# A minibinder against a DUF559 domain

The target is a DUF559 domain-containing protein from Phenylobacterium sp.: MPVTRITPKTRKRGQELRNEMTPPERKLWTQLKVLKEQGLKFRRQAPIGPYIADFVCFTEKLVVELDGDSHGSNESQMHDSVRDEFLQQQGFQVLRIPNSEVNRNLNGVVETILSELKNDSA

The starting design is a 66-residue minibinder: MELIFPLKKGYFVILKEKMKGLFLLNLGFRDKKTKEIYYYTAELVPKRDAIKAFNKNIKKYKKEIQ

Backbone model:
């Protein structure tokens, strides 16, 4: 059988198909994983209806979305509004966090998420 | 519950309980002029590991901040 050399392009495509995390996603996931110790289990890339959530805690009905910094178009905002409306109708709270905030201020991001997990109806 | 260990040059390590059994550990800095506080790291730790992680961070940053 012939030996096939795997090229960098093919390897990168395989990683993309396996939902490999970006650096800010990895930073935040490392912190969110610890919350399972408190019964607050987060999942990555979890389906909710027709959408895939970046991070979700189903028991607390919290979705955390990491946003890129290049989307200011009306179509992008409209799609986000439709998605957010659907998730909210399913009982989820949606917390959108720019990737830059994760990189610049991980402490603030973590504190915000913890605050949302502690505040139910106060 | 909150533990603070001051380091040199306005740095400090802080450990704060954020919810029952869960702590947040930071390396911080307080600017003497502006009085503003900056946090450079963030690490969530369960209670059972909190003191160990606090001491580990103190040892690490004492060495790095001369």
């Amino acid at each position: 059988m012939p030996v096939t050399r795997i090229t960098p392009k093919t390897r990168k495509r395989g990683q993309e198909l396996r939902n490999e995390m970006t650096p800010p996603e990895r930073k935040l996931w490392t912190q969110l994983k610890v919350l399972k110790e408190q019964g607050l289990k987060f999942r990555r890339q979890a389906p909710i209806g027709p959408y895939i959530a970046d991070f979700v805690c189903f028991t607390e009905k919290l979705v955390v979305e990491l946003d890129g910094d290049s989307h200011g178009s009306n179509e992008s905002q409209m799609h986000d509004s439709v998605r957010d409306e659907f998730l909210q109708q399913q009982g989820f709270q949606v917390l959108r966090i720019p990737n830059s905030e994760v990189n610049r201020n991980l402490n603030g991001v973590v504190e915000t998420i913890l605050s949302e997990l502690k505040n139910d109806s106060a | 519950m909150e533990l603070i260990f001051p380091l040199k040059k306005g740095y400090f390590v802080i450990l704060k309980e954020k919810m029952k059994g869960l702590f947040l550990l930071n390396l911080g800095f307080r600017d003497k002029k502006t009085k503003e506080i900056y946090y450079y790291t963030a690490e969530l730790v369960p209670k059972r590991d909190a003191i160990k992680a606090f001491n580990k961070n103190i040892k690490k940053y004492k060495k790095e901040i001369q």

The binder lays its strands and loops against a mostly helical surface. Binder L44 sits among target Q31, V34, L35, V110 and L114, while binder A42, N26 and Y39 gather around target N107. Binder K16 and K18 form salt bridges with target E111, and binder R48 with target E37.

Every structure and binding outcome here is a prediction from modelling, not a measurement. Each design is built on, and compared with, the best design so far.

## Around target Q31 and N107

With A42N on the binder, predicted affinity falls sharply. The loop alanine rests against target L106 and N107, whereas the variant finds no reliable placement. The larger, polar asparagine probably does not fit that space.

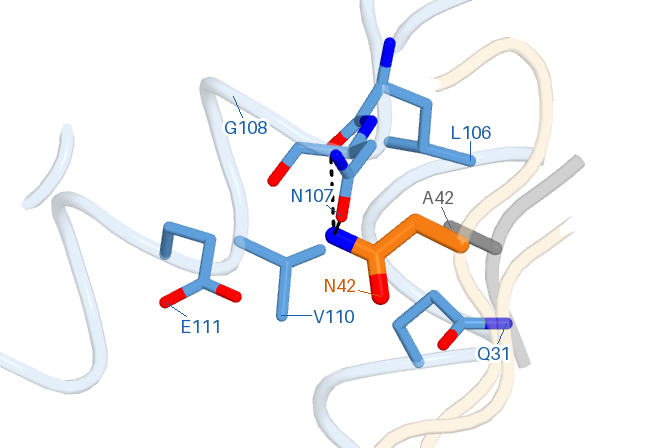
A42N near target L106 and N107, with the old side chain gray, the new one orange and target residues blue. The close-ups each come from a single predicted structure, whose polar contacts are dashed; the discussion ignores those that don't recur across predictions.

All told, the E43V variant is predicted to bind no differently, and E43 stays. Glutamate and valine both only graze target Q31, suggesting that this charge contributes little.

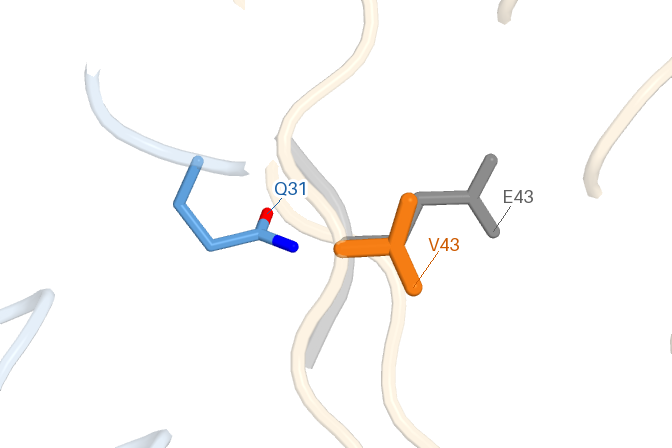
E43V beside target Q31.

Following L44Q, modelled binding is far worse. The leucine, on strand 5, nestles among target V34, L35, V110 and L114 and hydrogen-bonds to target Q31 through its backbone. Glutamine yields no dependable complex, plausibly because burying an amide among hydrocarbons is costly.

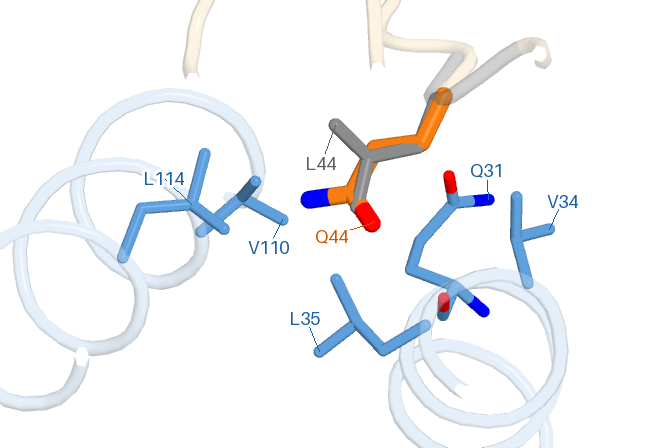
L44Q laid onto the earlier pose, with target Q31, V34, L35, V110 and L114.

Should Y39Q be adopted, the target is expected to be held more weakly. Glutamine still touches target N107 and adds a hydrogen bond to it, while binder A42 gains a backbone hydrogen bond to target Q31. These bonds apparently do not replace what the broad tyrosine ring provides.

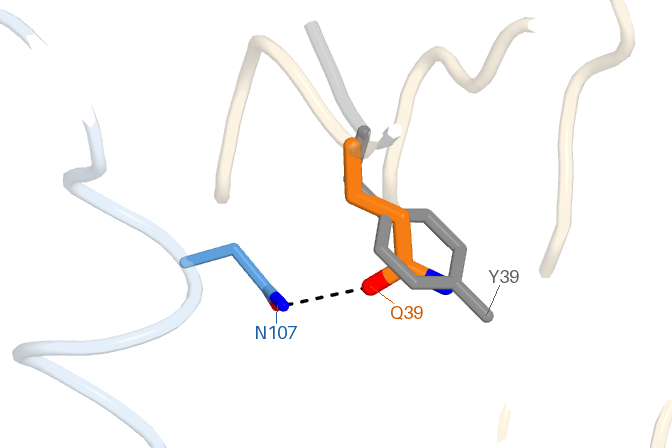
Y39Q beside target N107.

L44V is a predicted loss for binding. Valine keeps the backbone bond to target Q31 but packs only against target V34, seemingly too short to reach L35, V110 and L114. Binder L22 picks up target L35, without making up the difference.

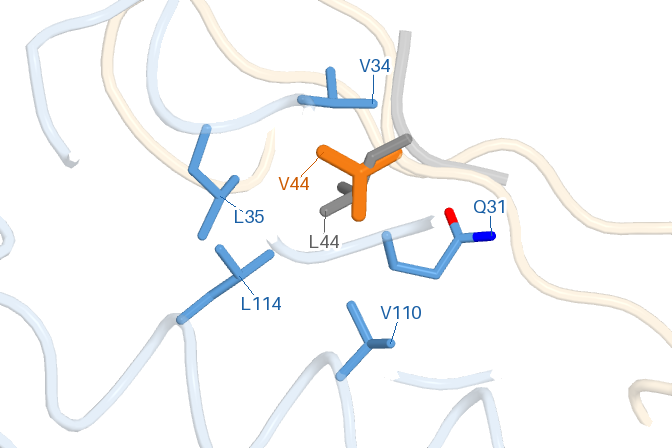
L44V with target Q31, V34, L35, V110 and L114.

## The periphery and the edge near target V34

With F29I, computed affinity increases, and the substitution is carried forward. Neither side chain has lasting contact with the target, but binder Y38 gains a hydrogen bond to the backbone of target R104. The effect may be indirect, through a small adjustment of the binder's strands.

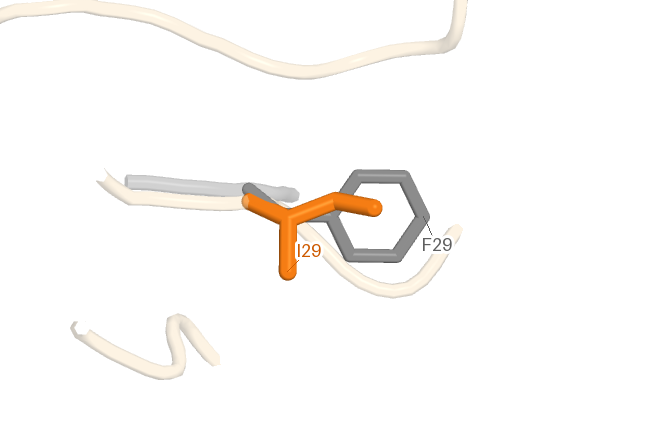
F29I, with no target residue close enough to draw.

The I37T and E43D variant is predicted to bind more strongly, and both substitutions are kept. Binder position 37 stays out of the interface, and aspartate only brushes target Q31, as glutamate does. The contacts neither explain the gain nor show which substitution supplies it.

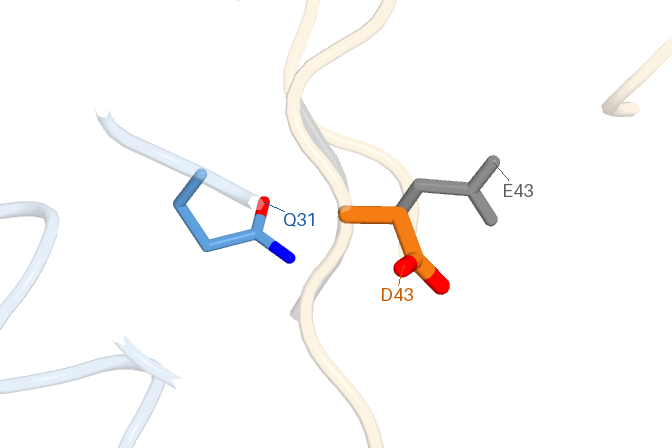
E43D beside target Q31.

Following K16Q and V45I, the target is expected to be bound far worse. Binder K16 has already lost its steady contact with target E111, and glutamine makes none either. Isoleucine, like valine, just skims target V34. The contacts leave this large drop unexplained.

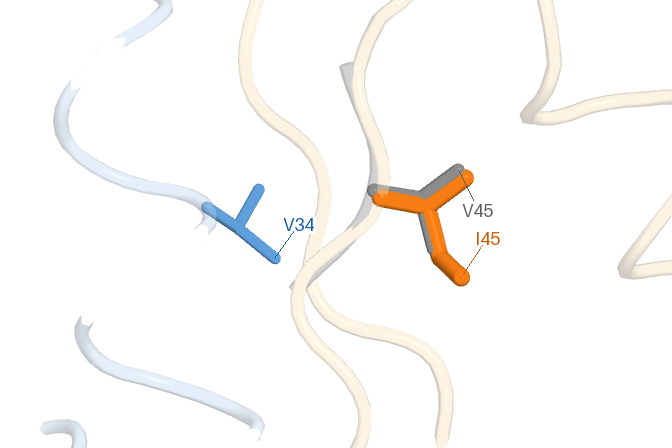
V45I beside target V34.

Should P46L and I51K be adopted, the modelled hold on the target tightens, so both go forward. Leucine retains proline's contact with target E37 and also reaches target V34, while position 51, in the binder's helix, stays clear of the target. Extra nonpolar coverage is a plausible reason, though neither substitution is tried alone.

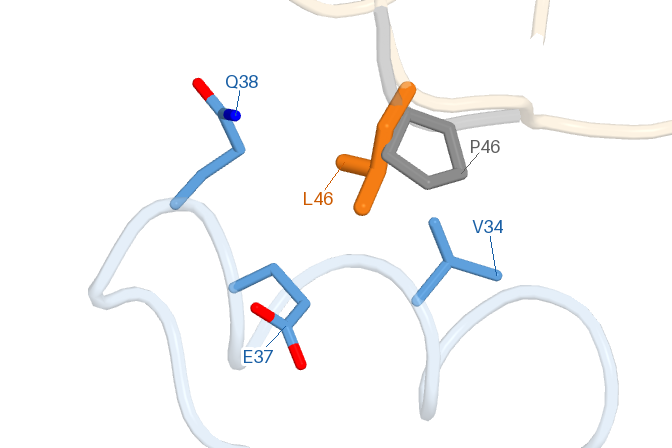
P46L with target V34, E37 and Q38.

## The face spanning target R104 to L114

Y40K is predicted to be about binding-neutral and is not kept. Neither residue at this loop position engages the target. Binder Y38 loses its hydrogen bond to target R104, which suggests that this bond is not decisive by itself.

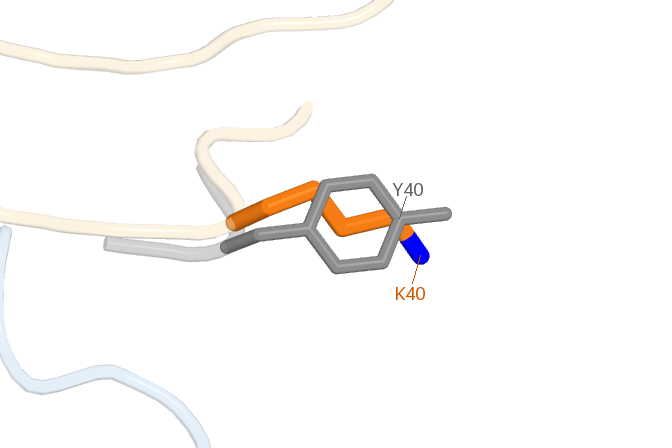
Y40K, with no target residue close enough to draw.

With N26H and Y38D, computed affinity drops steeply. Binder N26 hydrogen-bonds to target N107, and binder Y38 to the backbone of target R104, but the variant has no trustworthy pose. Histidine changes the bonding geometry and aspartate swaps a long aromatic side chain for a short charged one, so either could be responsible.

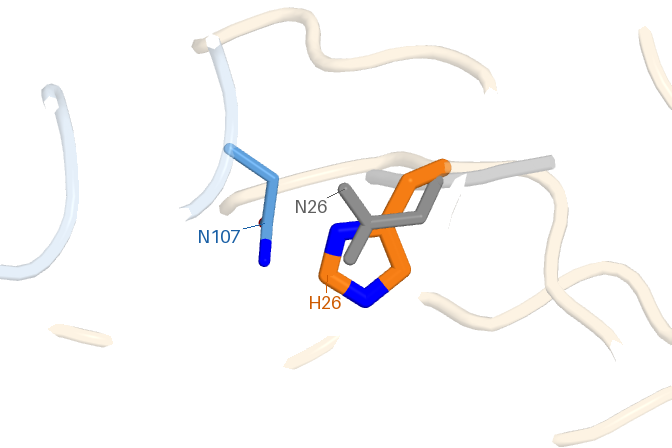
N26H beside target N107.

Overall, the M19R and L44K variant is predicted to bind far more weakly, with no convincing complex. Binder M19 lies against target L40 and L114, and binder L44 against target V34, L35 and V110. Both substitutions bring charge to nonpolar surfaces, which likely offer little in return for the water it sheds.

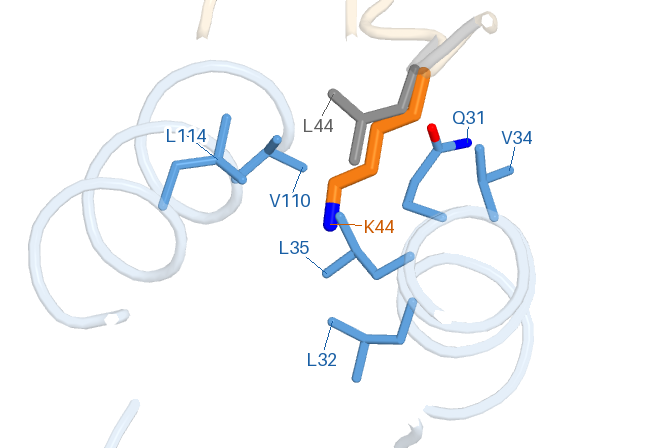
L44K laid onto the earlier pose, near target V34, L35, V110 and L114.

After L22R and L24Y, modelled binding is much worse. On strand 3, binder L22 contacts target L35 and Q38, and binder L24 leans on target E111. The variant cannot be placed reliably. Added charge at 22 or added bulk at 24 may disrupt this close fit.

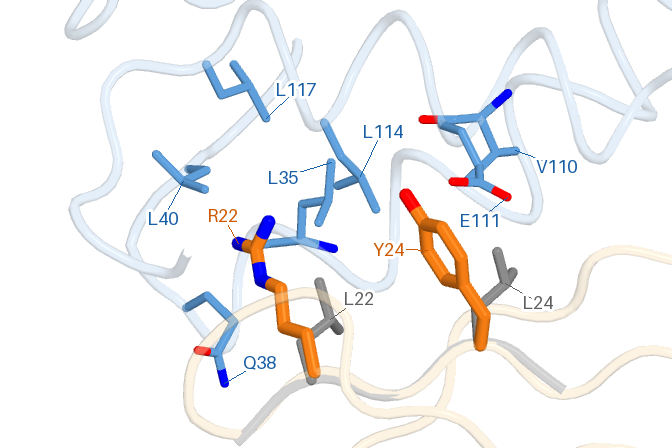
L22R and L24Y laid onto the earlier pose, near target L35, Q38 and E111.

With L24H and Y38H in place, the target is expected to be held far more weakly, and no clear binding arrangement emerges. Histidine is more polar than the leucine lying against target E111, and shorter than the tyrosine reaching target R104. Their separate effects are unknown.

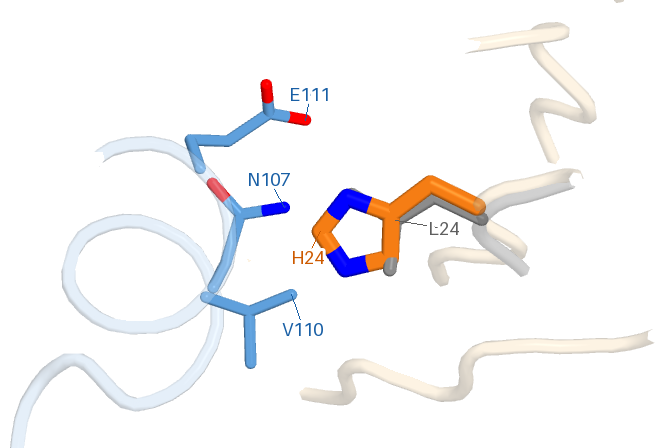
L24H with target N107, V110 and E111.

## The nonpolar stretch around target L35, L40 and L114

M19Y is a large predicted loss for binding. Tyrosine keeps methionine's contacts with target L40 and L114 and extends to target L117 and K118, yet binder K18 loses its contact with target L114. The rigid ring may displace the strand where flexible methionine adapts, so touching more of the target need not help.

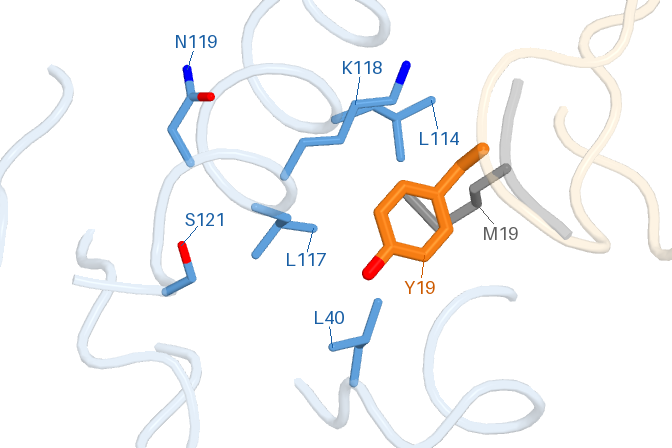
M19Y with target L40, L114, L117 and K118.

With A42T and L44P, predicted affinity decreases greatly, and no credible pose remains. By now binder A42 and L44 both make backbone hydrogen bonds to target Q31. Proline lacks a backbone NH and tends to distort strands, while threonine may crowd target L106 and N107. Either could account for the result.

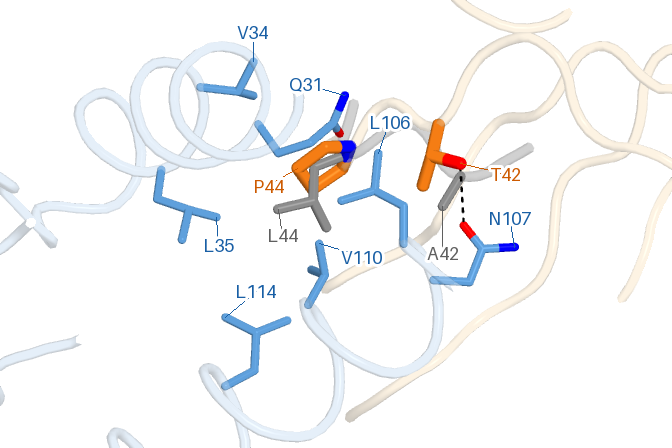
A42T and L44P near target Q31, L35, L106 and N107.

Taken together, L22F and L24N give much weaker modelled binding and no settled placement. Phenylalanine may be too bulky beside target L35 and Q38, and asparagine gives up leucine's nonpolar surface against target E111. The pairing leaves the cause open.

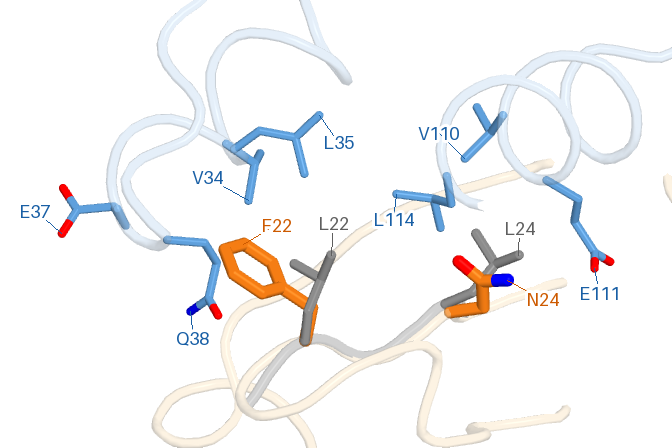
L22F and L24N laid onto the earlier pose, near target L35, Q38 and E111.

Following K20R and L44I, the target is predicted to be bound worse. Arginine, like lysine, hardly reaches target Q38. Isoleucine preserves the backbone bond to target Q31 and the contacts with target L35 and V110, but trades V34 for L114. Branching next to the backbone, shared with valine, may fit less well here, although K20R could also contribute.

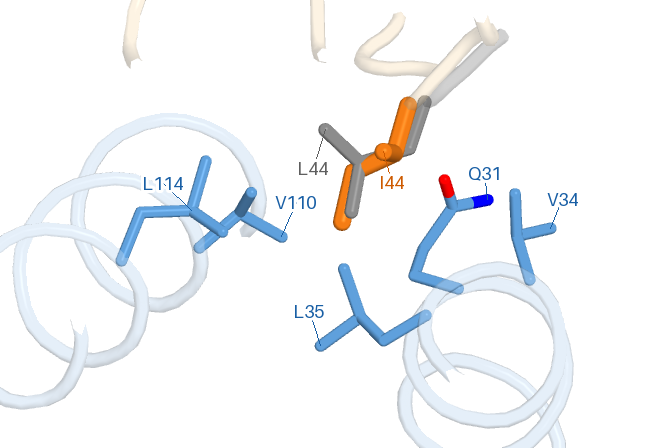
L44I with target Q31, V34, L35, V110 and L114.

## What the target wants

The best design overall carries F29I, I37T, E43D, P46L and I51K: MELIFPLKKGYFVILKEKMKGLFLLNLGIRDKKTKETYYYTADLVLKRDAKKAFNKNIKKYKKEIQ

It has a confidently modelled interface and is predicted to bind far better than the starting design.

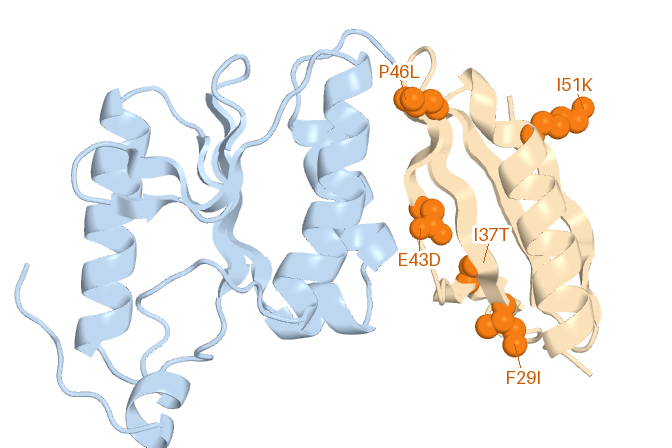
The final complex, with the target pale blue, the binder pale orange and side chains that differ from the start as orange spheres.

The predictions favor a nonpolar center of well-fitted side chains. They prefer leucine at binder position 44, against target V34, L35 and V110, with its backbone bonded to target Q31. They also favor small alanine at 42 against target L106 and N107, flexible methionine at 19 against target L40 and L114, and tyrosine at 39 beside target N107.

Evidence from paired substitutions is less specific, but supports keeping binder L22, L24, N26 and Y38, and extending the nonpolar contact to target V34 with L46. Binder K18 supplies a salt bridge to target E111, though it is never varied. Binder positions 40 and 43 appear tolerant, and changes away from the interface, as at 29, can still help.

The predictions argue against polar or shorter residues at 44, added bulk at 19 or 42, and charge on the nonpolar stretch. An extra hydrogen bond or a wider footprint does not by itself make a better design.